# An antibody Fv against a C-type cytochrome

The target is a C-type cytochrome from Alphaproteobacteria: MQKVILCVMAGLLGACDGSQSDNERTVLLPPTPAQIAFAEDAMPTNENLSEKYDRSCRACHSLVDAAAPLTGHSAAWKIRLDARDWEGLLASTRNGFNAMPINGYCNDCSDDDLNGLIEFMSGETKP

The starting Fv, numbered sequentially along each chain: VH: DVQLKQSGPGLVQPSQSLSITCTVSGFSLSRAVIHWVRQSPGKGLEWLGVINLFGNTNYNAAFISRLTISKDNSKSQVFFKMNSLQANDTGIYYCGRPYWSDAIAYWGQGTSVTVSS VL: DIQMTQTTSSLSASLGDRVTISCRASQDISVFLNWYQQKPDGTVKLLIYYASYLQSGVPSRFSGSGSGTDYSLTISNLEQEDIATYFCQQDWSSVWTFGGGTKLEIK

Here is the predicted structure of the unmutated complex.
């Protein structure tokens, strides 16, 4: 459901400083049925990353019940990236983090592989 | 109708082991993670560890030498075992299930454990 | 480990009051903070996640705020069923920690 933020009183600029994408960046909602379905089916187009994703990250990041940030659930990834930056996410993957195992089960992933997988799951680009 | 039902209260003698079974329903254990948390009079709530959908575990370092979490997906059961209990291990032990985020959205009813001193 | 401090261990208030419960982290945890309600019978319920987002089914009189190291839970229009102990918890680190709890009583 699209959220419409009505900024009434066009002359009230201080109160309607909503030029940011308020409905996408500031509202974290549970994943929708469409987002859940996307996560279950999505695969990287790159053949090397597709093979690695399928046997590692996909196990948890494609399933809503696994409580990992869902592939394609942009708000969930964005809040983590804003808080930890890219290097923080890479370090968490290498070292394991809470329920996520060391290397995210991808013991043969290079850093370039992990960066590509994080790009695929998050929809963000490595800085 | 998500439920986590824990085995009943226990009296444990010092140096013995505690075992708790958390039986889940309303979701598939094979696709989920389960956390364990305890509450003691002296330390309040403490996170003990987690088991993921494949059976991998991560434990709080304070408990790692004596704690084992395991599961049987076909029985929808998660097993908590802690060895070498002492008086300060007295408390209420909970299993919990997050859903789409790390916050523990669903909690078991708790298991009251007394370690006689 | 990240220490979570709730300096007020017990709080008494009247029905209809607005109550604020504070929580401080020993380091910046961004907004990775959750609030839980534990009823006298021991049942535990998630109230707030990511510092300010209300869990489904939780009454709108509950709200959360804060970032960095300082967080609060506010209960407006206090009701009898709000008699409980309230815990903050950080999930910023791989090892989760809880505040000491704030017991709320209705006088």
């Amino acid at each position: 459901m699209q959220k419409v933020i009505l900024c009434v009183m066009a002359g009230l600029l201080g109160a309607c400083d909503g030029s940011q994408s308020d409905n996408e960046r500031t509202v974290l909602l549970p994943p929708t049925p469409a987002q859940i379905a996307f996560a279950e089916d999505a695969m990287p187009t790159n053949e090397n990353l597709s093979e690695k994703y399928d046997r590692s990250c996909r196990a948890c990041h494609s399933l809503v019940d696994a409580a990992a940030p869902l592939t394609g659930h942009s708000a969930a990834w964005k809040i983590r990236l804003d808080a930890r930056d890219w290097e923080g996410l890479l370090a968490s993957t290498r070292n394991g983090f809470n329920a996520m195992p060391i290397n995210g089960y991808c013991n043969d992933c290079s850093d370039d592989d992990l960066n590509g997988l994080i790009e695929f799951m998050s929809g963000e680009t490595k800085p | 109708d998500v439920q986590l039902k824990q085995s009943g209260p226990g009296l444990v003698q010092p140096s013995q082991s505690l075992s708790i079974t958390c039986t889940v329903s309303g979701f598939s254990l094979s696709r989920a993670v389960i956390h364990w948390v305890r509450q003691s009079p002296g330390k309040g709530l403490e996170w003990l560890g987690v088991i993921n959908l494949f059976g991998n575990t991560n434990y709080n370092a304070a408990f790692i030498s004596r704690l084992t979490i395991s599961k049987d997906n076909s029985k929808s059961q998660v097993f908590f075992k802690m060895n070498s209990l002492q008086a300060n291990d007295t408390g209420i032990y909970y299993c919990g299930r997050p859903y789409w985020s790390d916050a523990i959205a669903y909690w078991g009813q708790g298991t009251s454990v007394t370690v006689s001193s | 480990d990240i220490q979570m401090t709730q300096t007020t261990s017990s709080l008494s208030a009247s029905l209809g009051d607005r109550v604020t419960i504070s929580c401080r982290a020993s380091q910046d945890i961004s907004v990775f903070l959750n609030w839980y309600q534990q009823k006298p019978d021991g049942t535990v319920k998630l109230l707030i996640y990511y510092a300010s987002y209300l869990q489904s089914g939780v009454p709108s009189r509950f709200s959360g705020s804060g970032s960095g190291t300082d967080y609060s839970l506010t209960i407006s229009n206090l009701e009898q069923e709000d008699i409980a102990t309230y815990f903050c918890q950080q999930d910023w680190s791989s090892v989760w920690t809880f505040g000491g709890g704030t017991k709320l009583e209705i006088k």

Every structure and binding outcome here is computed, and nothing has been measured.

## CDR-L3 and the loop around N98

We begin with the L:S93->M mutant, whose predicted binding is on par with that of the parent sequence, our best design so far. (H: and L: mark the binder's heavy and light chains; unprefixed residues are the target's.) The serine only grazes F97, and methionine finds no stable partner. H:V50 and H:N58 lose contacts around N98, at no evident cost.

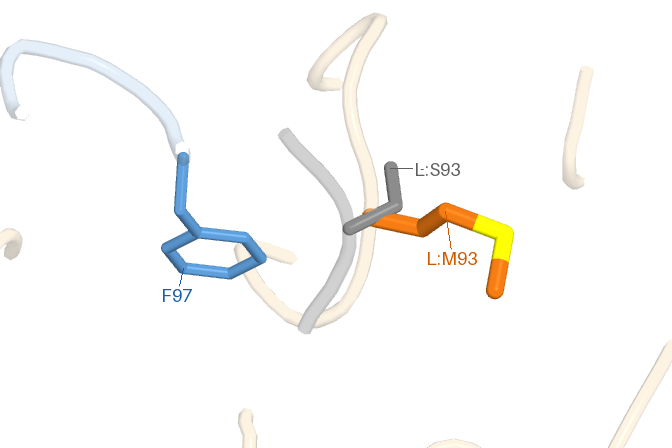
L:S93->M beside F97, with the old side chain gray, the new one orange and target residues blue. These views use one predicted model apiece and draw its polar contacts as dashes; only those that persist from model to model count as bonds in the text.

Next door, L:S94->T does not alter predicted binding. The serine rests against F97 and hydrogen-bonds with N98. Threonine keeps only the F97 contact, and L:W96 leaves N98, so this local network seems to have some slack.

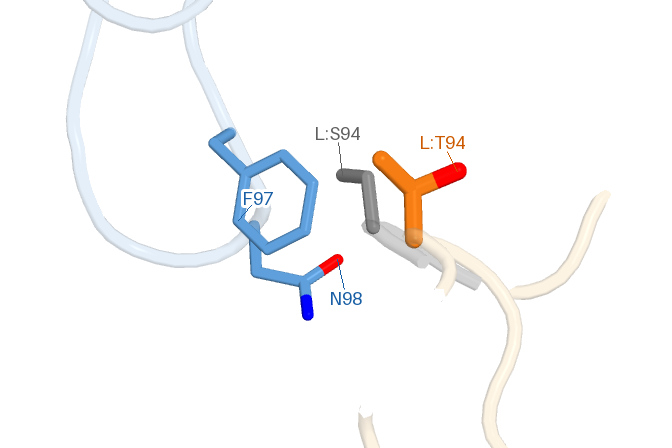
L:S94->T with F97 and N98.

Here we examine L:S93->G, and modelled binding is unaffected. Glycine brushes F97 and N98, while L:S94 loses its hydrogen bonds to N98. Apparently the side chain at L:93 contributes little.

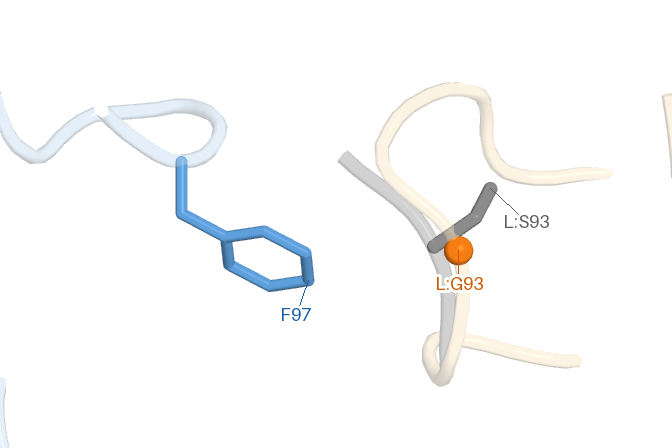
L:S93->G beside F97.

After L:S94->A, the binder is expected to hold on about as tightly as the parent sequence. Alanine still meets F97, and its backbone still bonds to N98. The serine hydroxyl looks dispensable.

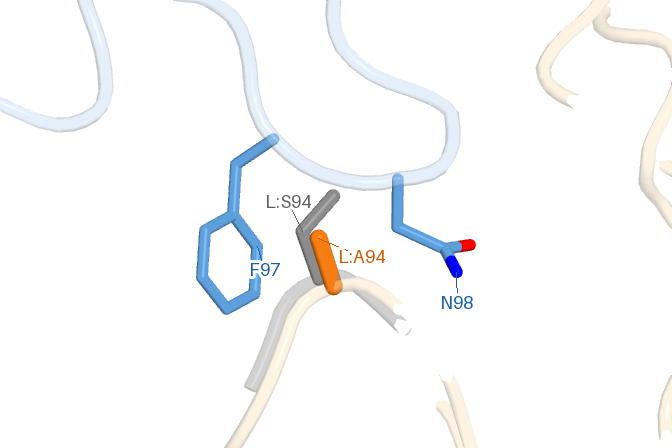
L:S94->A with F97 and N98.

Now we make L:S93->N, with no net effect on computed binding. Asparagine skims R84, F97 and N98. H:D102 gains a hydrogen bond to N98, while H:V50, H:N58 and L:S94 give up contacts with that loop, perhaps an even trade.

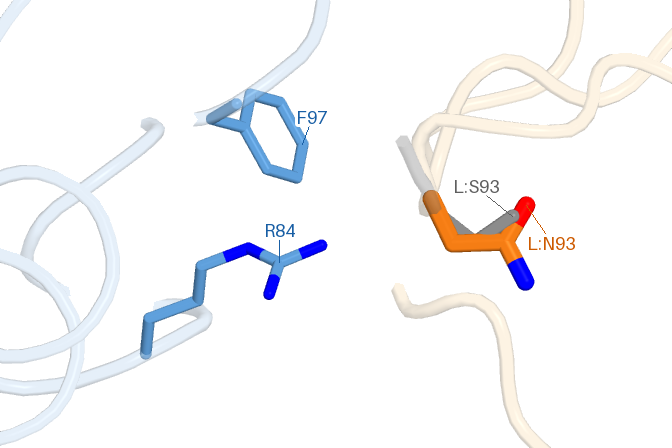
L:S93->N with R84 and F97.

## The A83 helix and the L28–P31 loop

Introduced into CDR-L1, L:S30->M produces no net change in predicted binding. Methionine settles against the helical A83, which serine hardly reaches, but so small a nonpolar patch may have little to offer.

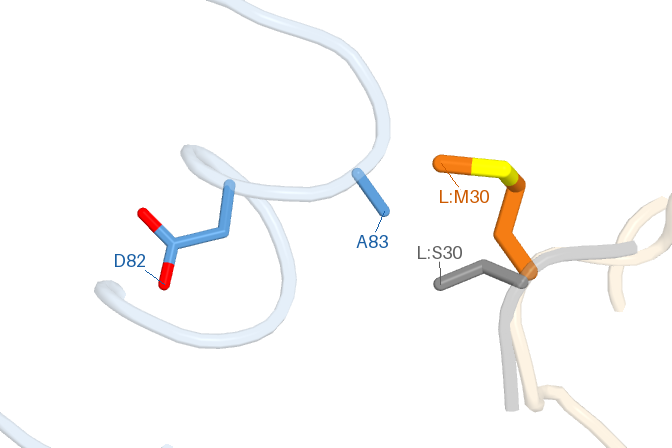
L:S30->M with D82 and A83.

We turn to H:W100->N in CDR-H3, where predicted binding is weaker than that of the parent sequence. Tryptophan spreads across L28, L29, P30, P31 and H73, whereas asparagine reaches only the prolines. A broad indole ring suits leucines and prolines, and a small polar amide probably leaves much of that surface uncovered.

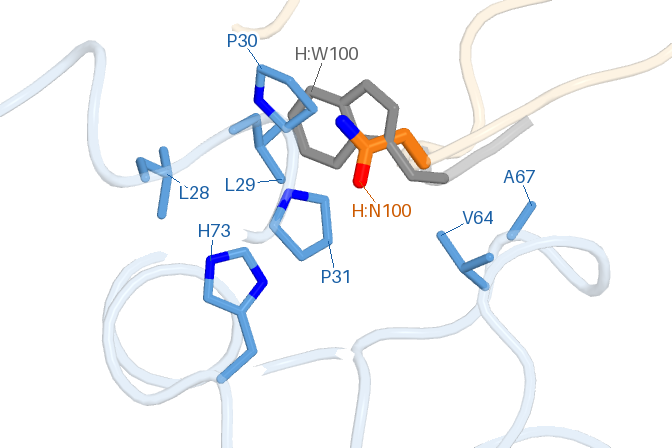
H:W100->N with L28 through P31, V64, A67 and H73.

In the framework, L:Y49->W leaves modelled binding much as it is. Tyrosine just brushes P30, and tryptophan lies against both L28 and P30. Extra cover for this loop brings no clear benefit, so we keep the original sequence.

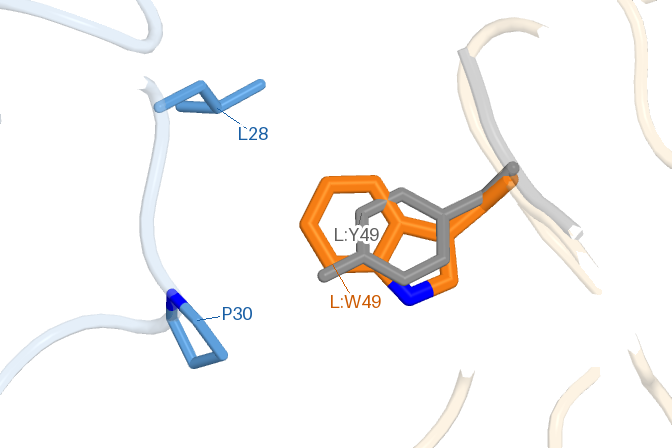
L:Y49->W with L28 and P30.

## The heavy chain from E40 to Y105

Here we examine H:R31->W in CDR-H1 together with H:Y99->M in CDR-H3, and predicted binding is diminished. Tryptophan preserves arginine's contact with L63 and backbone bond to A66, but cannot form its salt bridge to E40. Methionine only grazes V64 and D65, where tyrosine sits firmly. H:V33 picks up A67, while H:V50 and L:S94 lose contacts around N98. The missing charge and the missing ring are both plausible causes, and we cannot separate them.

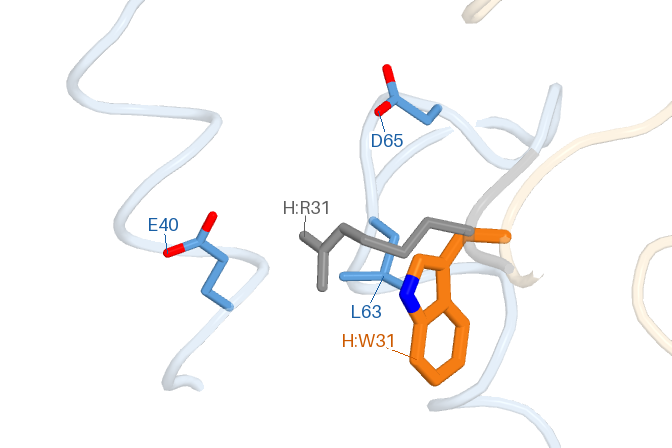
H:R31->W with E40, L63 and D65.

After H:F54->Y in CDR-H2, the modelled grip is about as tight as the parent sequence's. Either ring lies against A59 and Y105, and the added hydroxyl finds no hydrogen-bonding partner on the target.

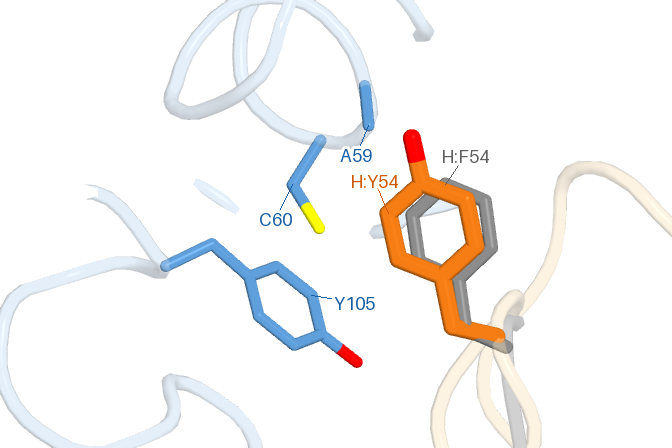
H:F54->Y with A59, C60 and Y105.

## Around R84, N98 and Y105

The binder now takes H:S101->I in CDR-H3 and L:W92->Y in CDR-L3, and what follows is an enhancement of predicted binding. Isoleucine, like serine, scarcely touches A67. Tyrosine keeps tryptophan's packing and backbone bond with R84 but lets go of A83, which L:S30 takes up. These contacts do not explain the gain or assign it to either replacement. We carry both forward as the new parent sequence.

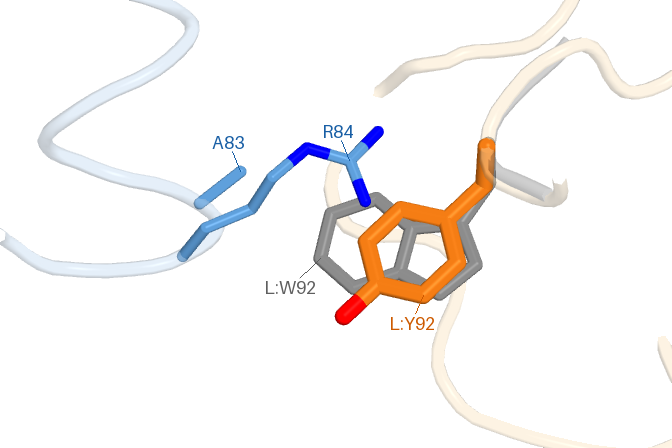
L:W92->Y with A83 and R84.

Introduced into that parent sequence, L:Y49->N with L:S94->R produces a loss in computed binding. Asparagine gives up a faint contact with P30 and still brushes L28. Arginine bonds to the backbone of G96, abandoning F97 and N98. Since alanine and threonine are tolerated at L:94, a long charged side chain may fit poorly there, though L:Y49->N could share the blame. Neither is kept.

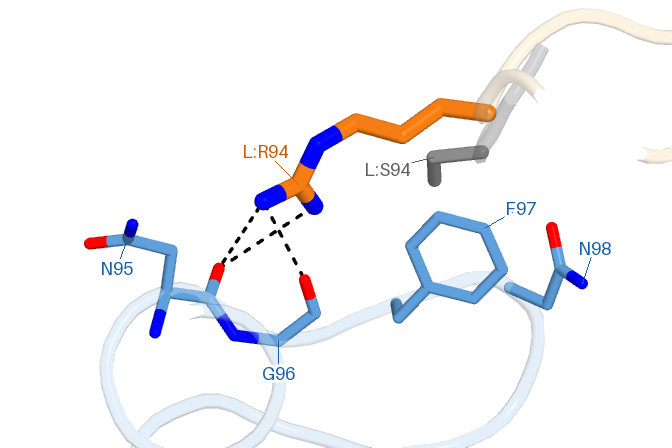
L:S94->R with N95, G96, F97 and N98.

Next is the H:N56->D mutant in CDR-H2, whose predicted binding is stronger than that of the parent sequence. Both residues lie against Y105 and hydrogen-bond to it. With aspartate present, H:N52 also bonds to Y105, and H:A32 regains contact with D65. A carboxylate is a good acceptor for a tyrosine hydroxyl, and it may help organize this loop. The aspartate joins the parent sequence.

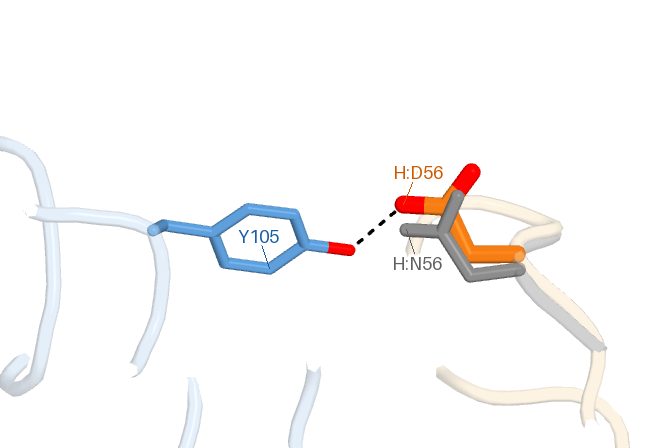
H:N56->D beside Y105.

In this binder, the reversal L:Y92->W does not alter expected binding. Tryptophan keeps the R84 contacts and reclaims A83 from L:S30. Either aromatic serves, which suggests that H:S101->I drives the earlier gain, although we never see it alone in the original background. Tyrosine stays.

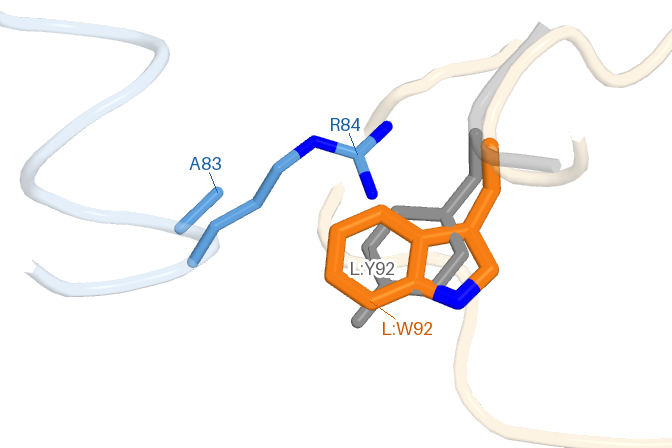
L:Y92->W with A83 and R84.

Here we examine H:F54->L, and predicted binding is enhanced. Leucine stays against Y105 and drops phenylalanine's contact with A59. A compact aliphatic group may fit here more easily than either ring, but the contacts alone do not account for the improvement. Leucine enters the parent sequence.

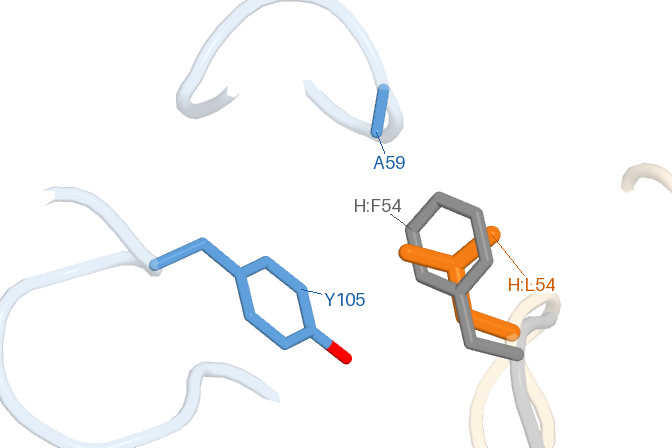
H:F54->L with A59 and Y105.

After H:V50->I in CDR-H2 and L:Y92->S, the binder is predicted to hold on more loosely than the parent sequence. Isoleucine meets N98 and A99 just as valine does. Serine keeps the backbone bond to R84 but has no ring to lay against it. Around them, H:D102 and L:W96 bond to N98 as H:N58 lets go, and L:F32 shifts from I79 to R84. Losing the ring is a plausible cause, but so is crowding by isoleucine, and we keep neither replacement.

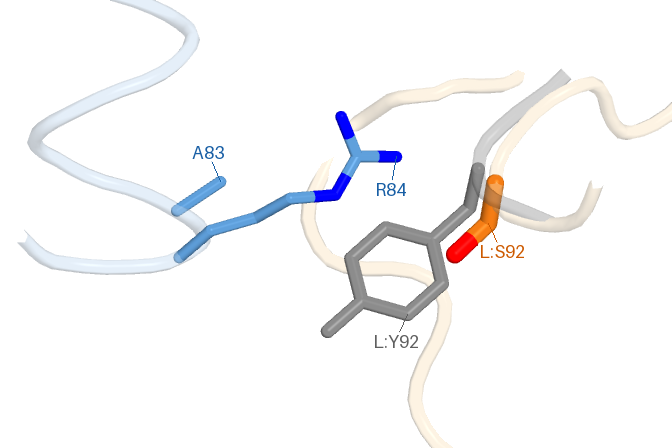
L:Y92->S with A83 and R84.

## The whole interface

The best design carries H:F54->L, H:N56->D, H:S101->I and L:W92->Y. Its predicted binding is far better than that of the starting Fv, and its interface is modelled with confidence.

Its sequence is: VH: DVQLKQSGPGLVQPSQSLSITCTVSGFSLSRAVIHWVRQSPGKGLEWLGVINLLGDTNYNAAFISRLTISKDNSKSQVFFKMNSLQANDTGIYYCGRPYWIDAIAYWGQGTSVTVSS VL: DIQMTQTTSSLSASLGDRVTISCRASQDISVFLNWYQQKPDGTVKLLIYYASYLQSGVPSRFSGSGSGTDYSLTISNLEQEDIATYFCQQDYSSVWTFGGGTKLEIK

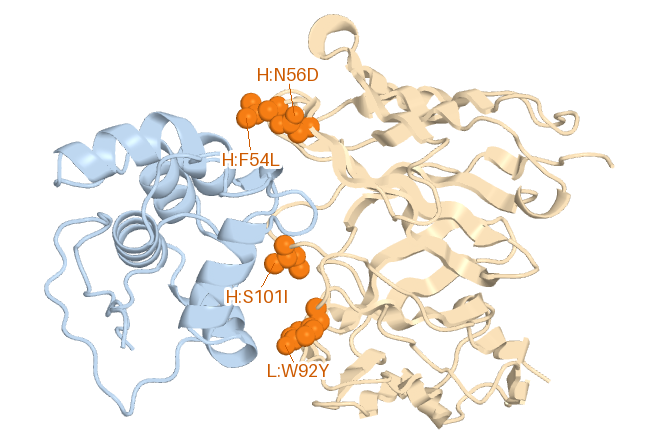
The final complex, with the target pale blue, the binder pale orange and side chains that differ from the start as orange spheres.

## What this target wants

The predictions favor a broad aromatic at H:100, covering L28 through P31 and H73. At Y105 they favor aspartate at H:56 and leucine over an aromatic at H:54, with H:N52 adding a hydrogen bond. On paired replacements alone, they also support arginine at H:31 facing E40, tyrosine at H:99 over V64 and D65, isoleucine at H:101, and an aromatic at L:92 against R84.

The modelled interface also rests on H:R97 pairing with D65, L:F32 and L:Y50 covering the helix at I79 and R80, and H:N58 and L:W96 meeting N98, although none of these is varied.

Small side chains suffice at L:94, and L:93 accepts every replacement tried. Added bulk at L:30 or L:49 brings no predicted gain. The clearest thing to avoid is a small polar residue at H:100. More tentatively, avoid arginine at L:94, losing the charge at H:31, or removing the rings at H:99 and L:92.